# Minibinder variants against an OmpR/PhoB-type domain

The target is an OmpR/PhoB-type domain-containing protein from Alphaproteobacteria.

Target sequence: MQATIVRLEDRIQELEEAMGLCVLPPLEWGLTVQQARLFGALLEREVLTKDAAMAALYRDRGDDEPEMKIVDVFVCHIRRKLKPFGIEIGTRWGVGYFMTPANKAEARRQIEASRGAAA

Starting binder: HLSARQMELLKMVLADKEDQAAGQPEGARAIRQTREAVRNDPGFARRAWRALYAQDYDGFKFRYMRAHQ

All structures and outcomes here are computed predictions, untested by experiment.

## K17H, Y53E and Y57L

Together, K17H, Y53E and Y57L are likely an improvement on the starting binder. In helix 1, His17 still rests against target Trp93, but gives up the lysine's salt bridge to target Asp72 and its repulsion with target Lys50. In helix 3, Glu53 loses the tyrosine's packing on target Pro66 and Ile70, while position 57 in helix 4 only grazes Asp72 either way. Binder Asp58 gains a salt bridge to Lys50. No single mutation can take the credit, and all three are carried forward as the working design.

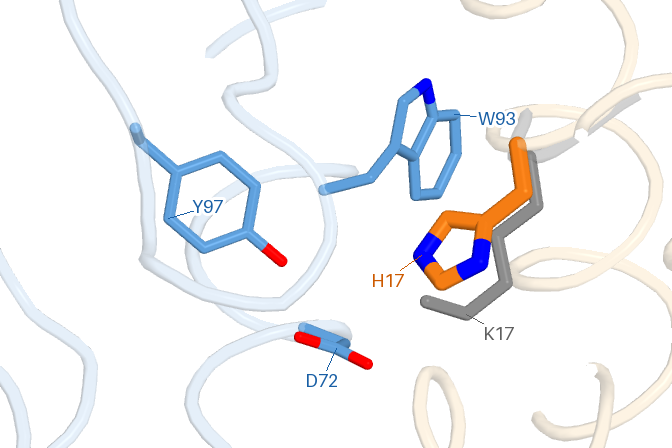
K17H, with the old side chain in gray, the new one in orange and target Asp72, Trp93 and Tyr97 in blue. These views use one predicted model apiece and draw its polar contacts as dashes; the text follows the consensus of the predictions, so the two can differ.

## D16W

Next to the working design, the D16W variant is predicted to bind far worse. Asp16 in helix 1 lies against target Cys76 and forms a salt bridge with target Arg79. With tryptophan, the binder cannot be placed reliably, probably because the ring is both uncharged and too bulky. Asp16 stays.

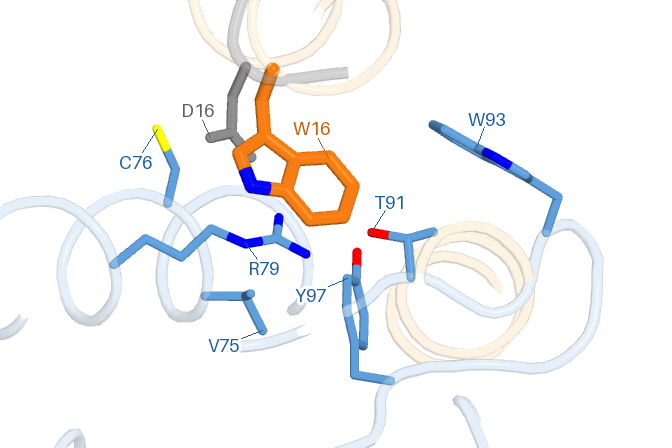
D16W overlaid on the earlier pose, near target Cys76 and Arg79.

## M12H

Assessed for binding, the M12H variant is modelled as weaker than the working design. Met12 in helix 1 nestles against target Val73, Cys76 and His77, whereas histidine only brushes target Cys76 and Arg80. A flexible, nonpolar chain seems to fit this helical surface better than a rigid, polar ring, and Met12 is kept.

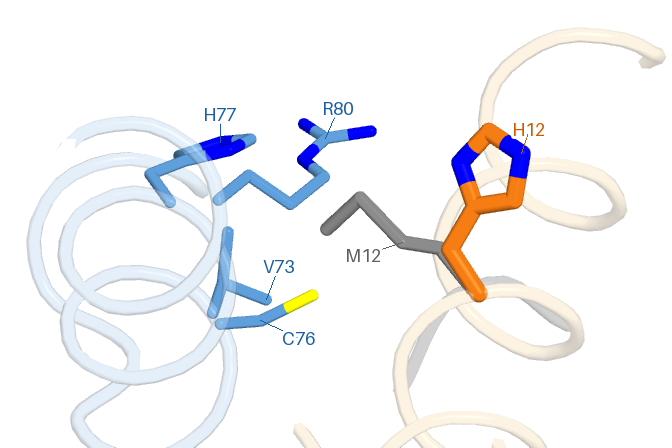
M12H beside target Val73, Cys76, His77 and Arg80.

## G27L

If G27L is made, the binder is expected to bind far better. Gly27 in helix 2 has no lasting contact with the target, while leucine reaches Trp93 in a target loop. Covering more of that aromatic ring plausibly explains the gain, and replacing glycine may also steady the helix. G27L joins the working design.

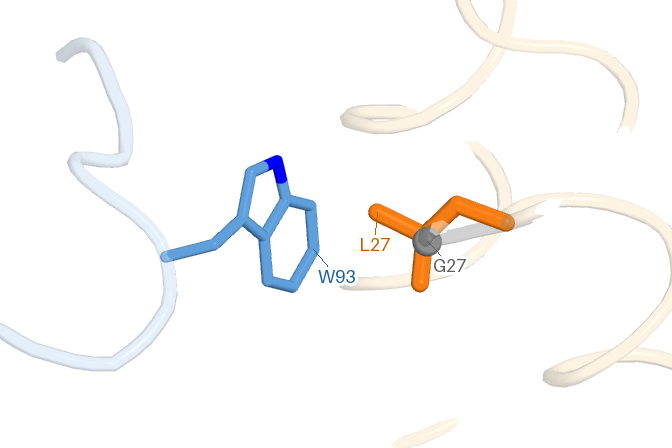
G27L beside target Trp93.

## M12Q, E53L and L57K

With the working design as the baseline, combining M12Q, E53L and L57K sharply lowers predicted affinity. No dependable bound structure emerges, and the variant is dropped. Binder Glu53 and Leu57 only skim the target beforehand, so losing the nonpolar packing of Met12 is the natural suspect. That agrees with M12H, although the effects cannot be separated.

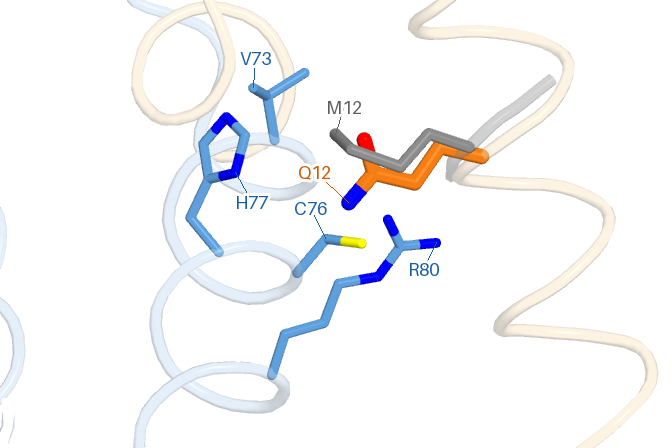
M12Q overlaid on the earlier pose, near target Val73, Cys76 and His77.

## V13W

For V13W, computed binding is much lower. Val13 in helix 1 sits against target Asp72 and Val73, and the variant has no convincing docked position. Tryptophan probably needs more room than these closely apposed helices allow, so Val13 remains.

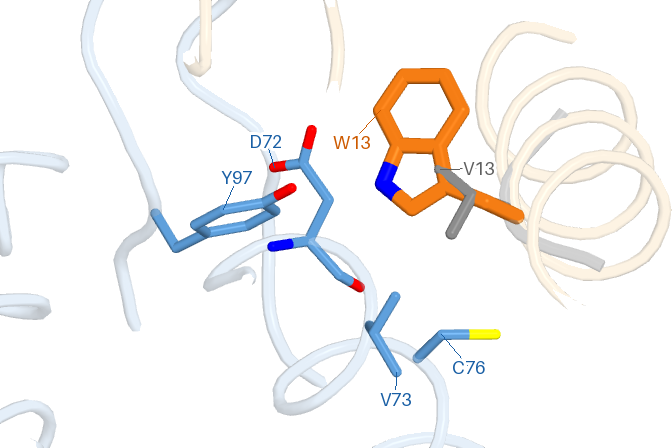
V13W overlaid on the earlier pose, near target Asp72, Val73 and Cys76.

## R5E, Q20R and E53R

The combination of R5E, Q20R and E53R is likely a major setback. Binder Arg5 and Glu53 make only glancing contacts, but Gln20 in helix 1 hydrogen-bonds to target Arg79 and Thr91. An arginine there could repel Arg79, though the variant's placement is too uncertain to show it and the charge reversals may contribute. None is kept.

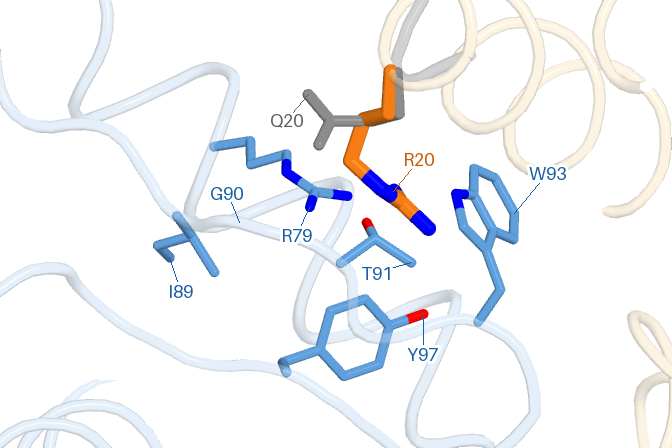
Q20R overlaid on the earlier pose, near target Arg79 and Thr91.

## H17R

Next to the working design, the H17R variant is predicted to bind about equally well. Arginine keeps the contact with target Trp93, adding a salt bridge to target Asp72 and a hydrogen bond to target Tyr97. It also brings positive charge near target Lys50 and Arg79, and binder Asp58 loses its salt bridge. These effects may cancel, and His17 stays.

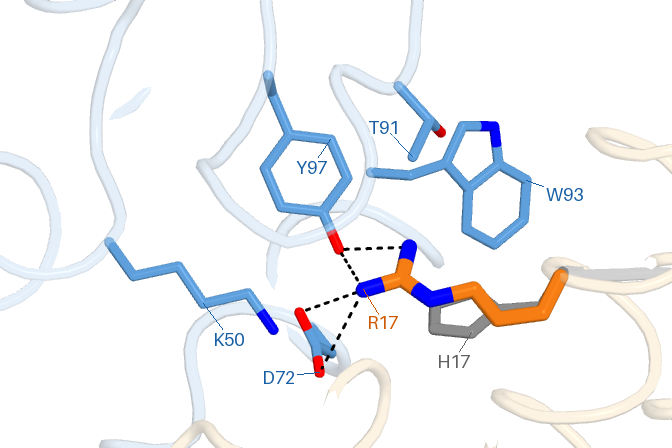
H17R among target Lys50, Asp72, Trp93 and Tyr97.

## H17L, Q20R and L57V

The variant carrying H17L, Q20R and L57V is modelled to bind much less strongly than the working design. It changes the binder's contacts with target Trp93 at position 17 and target Arg79 and Thr91 at position 20, along with the marginal Leu57. No trustworthy complex results, and it is set aside. Q20R recurs in a large loss, which casts suspicion on it without isolating it.

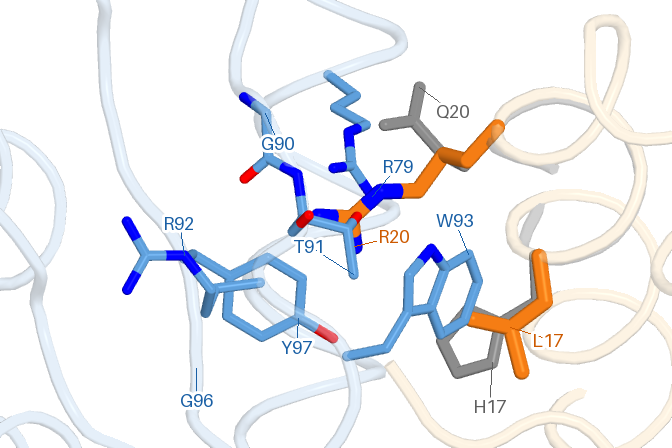
Q20R and H17L overlaid on the earlier pose, near target Arg79, Thr91 and Trp93.

## R5Q

If R5Q is made, the binder is expected to bind about as well as before. Arg5, early in helix 1, only grazes target Met68, and glutamine makes no persistent contact. The position appears peripheral, and the working design is unchanged.

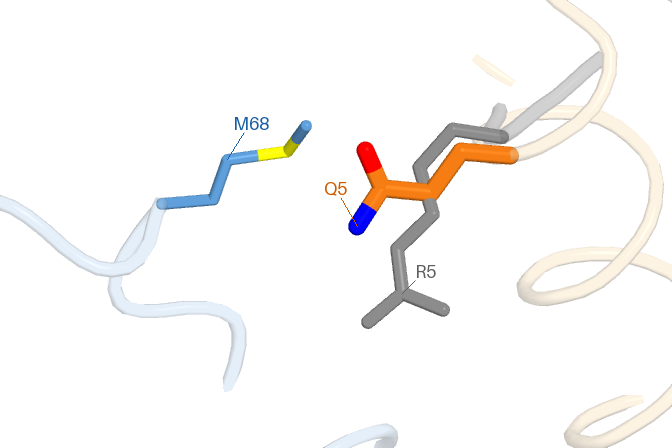
R5Q near target Met68.

## K61L

Relative to the working design, K61L raises predicted affinity. Lys61 in helix 4 brushes target Trp93, while leucine has no stable target contact, so its own contacts do not explain the gain. Elsewhere, binder Val13 now meets target Cys76 and binder His17 meets target Asp72, perhaps through a small shift in fit. K61L is carried forward.

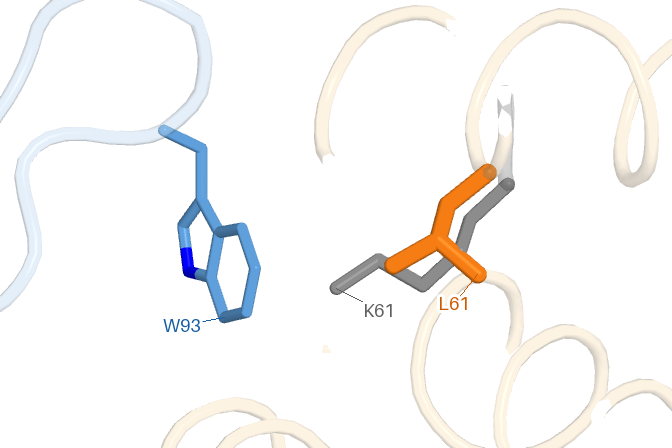
K61L near target Trp93.

## Q55N

For Q55N, computed binding is steady. Gln55, in a binder loop, hydrogen-bonds to the backbone of target Lys69 and Val71. The shorter asparagine preserves those bonds but loses packing against target Lys50, Met54 and Ile70, suggesting that the amide matters more than its reach. Gln55 is retained.

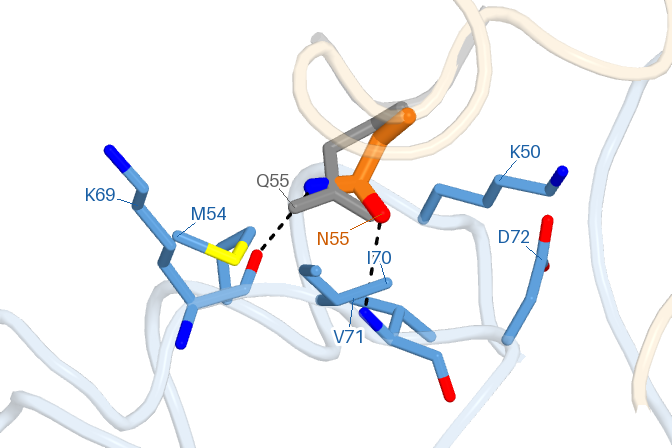
Q55N among target Lys50, Met54, Lys69, Ile70 and Val71.

## L9I

L9I is likely a wash. Leu9 in helix 1 touches target Met68 and Val73, and isoleucine keeps only Met68. Its contact with Val73 appears dispensable, but the mutation is not adopted.

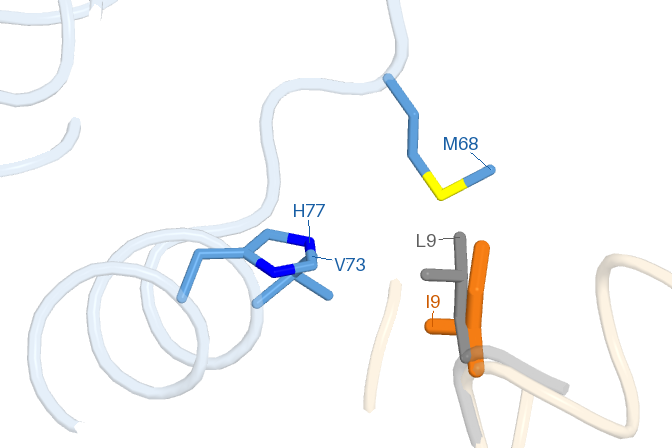
L9I beside target Met68 and Val73.

## D58E

Compared with the working design, the D58E variant is predicted to bind similarly. In helix 4, glutamate keeps the aspartate's packing on target Trp93 and its hydrogen bond to the backbone of target Gly94. It loses both the salt bridge to target Lys50 and the repulsion with target Asp72, possibly an even trade. Asp58 stays.

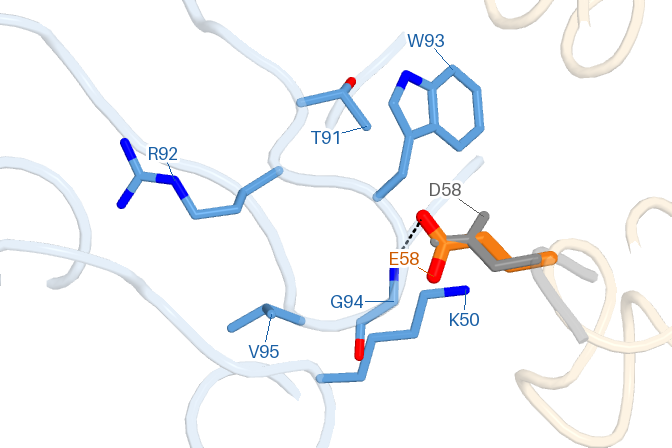
D58E beside target Lys50, Trp93 and Gly94.

## E26R

In modelled binding, the E26R variant roughly matches the working design. Neither side chain at this helix 2 position holds a contact with the target, which probably explains why reversing the charge matters so little. Glu26 remains.

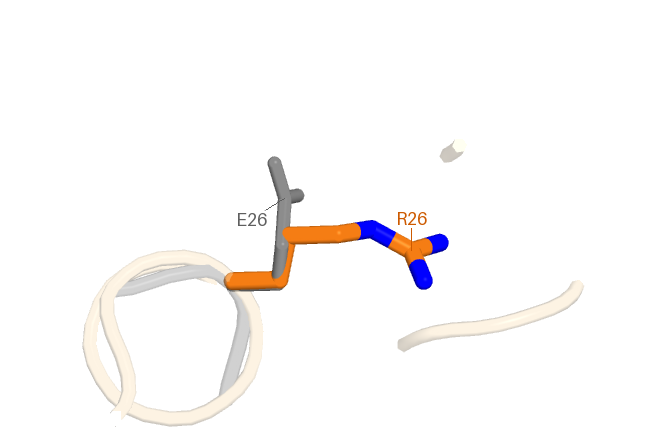
E26R, with no target residue close enough to be drawn.

## H17M, Q20F and L52W

If H17M, Q20F and L52W are made, the binder is expected to bind far worse. Met17 keeps target Trp93 but loses target Asp72. Phe20 lies against target Arg79 without the glutamine's hydrogen bond. In helix 3, Trp52 gains a hydrogen bond to Asp72 but loses the leucine's contact with target Ile70, and binder Gln55 lets go of target Val71. Lost polar bonds and added bulk may both contribute, and the variant is discarded.

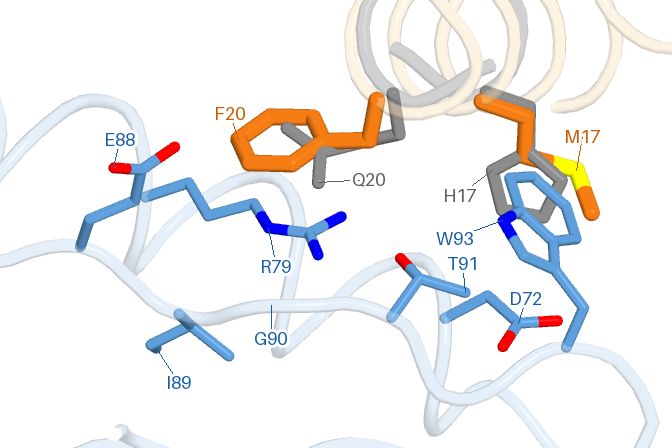
Q20F and H17M among target Asp72, Arg79, Glu88 and Trp93.

## A4P, H17K and F62M

Against the working design, A4P, H17K and F62M together keep predicted affinity near baseline. Position 4 in helix 1 has no steady contact either way. Lys17 bonds to target Asp72 and Tyr97 but sits near target Lys50, which loses its salt bridge to binder Asp58, much as with H17R. In helix 4, Met62 keeps the phenylalanine's contact with target Trp93 but not Gly94. Gains and losses seem to balance, and none of the mutations is adopted.

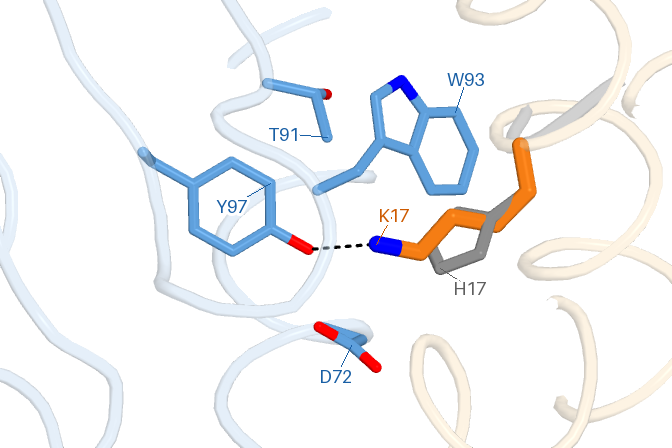
H17K beside target Asp72, Trp93 and Tyr97.

## L9Q

For L9Q, computed binding is about level. Glutamine keeps the leucine's contact with target Val73 and loses target Met68. Taken with L9I, this suggests a tolerant binder position, and Leu9 stays.

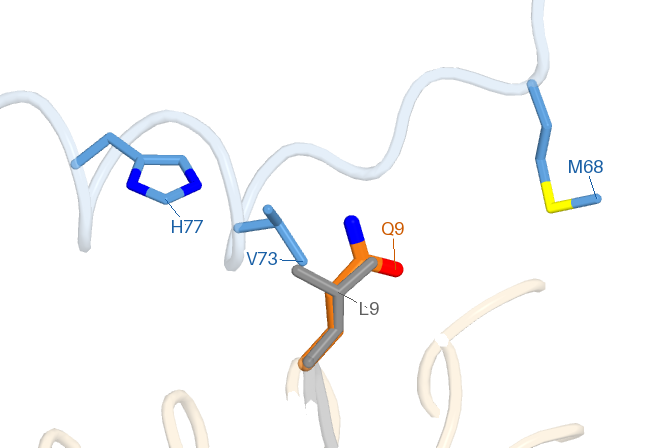
L9Q beside target Met68 and Val73.

## K17H, G27L, Y53E, Y57L and K61L together

The best design overall carries these five mutations. It is predicted to bind far better than the starting binder, with a confidently modelled interface.

Final binder: HLSARQMELLKMVLADHEDQAAGQPELARAIRQTREAVRNDPGFARRAWRALEAQDLDGFLFRYMRAHQ

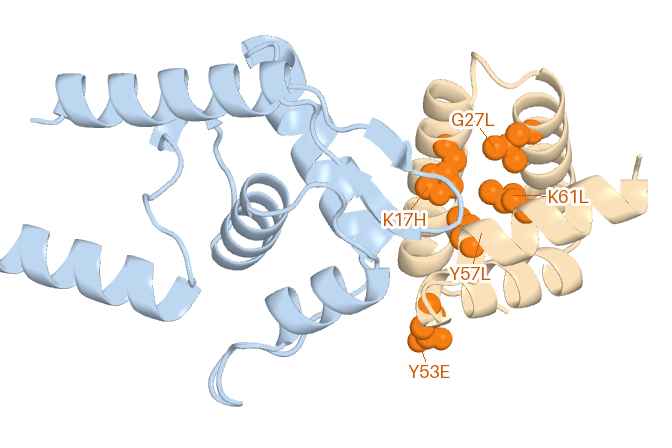
The final complex, with the target in pale blue, the binder in pale orange and side chains that differ from the start as orange spheres.

## What this target wants from a binder

The predictions favor a close fit between binder helix 1 and the target helix spanning Asp72 to Arg80. That calls for flexible, nonpolar Met12, compact Val13 and acidic Asp16 facing target Arg79. A neutral hydrogen-bonding residue such as Gln20 also appears preferred, though it is only ever changed alongside other positions.

They also favor enclosing target Trp93. Hydrophobic Leu27 gives the clearest gain, joining binder His17, Ala21, Asp58 and Phe62 around the ring. Binder Trp49 and Leu52 cover target Ile70, while an amide at position 55 and an acid at 58 bond to the target backbone, each at either length tried. Binder positions 5, 9 and 26 tolerate the single mutations tested, and positive charge at 17 brings no evident advantage.

The changes to avoid are polar residues at 12, tryptophan-sized bulk at 13 or 16 and, less certainly, arginine or phenylalanine at 20.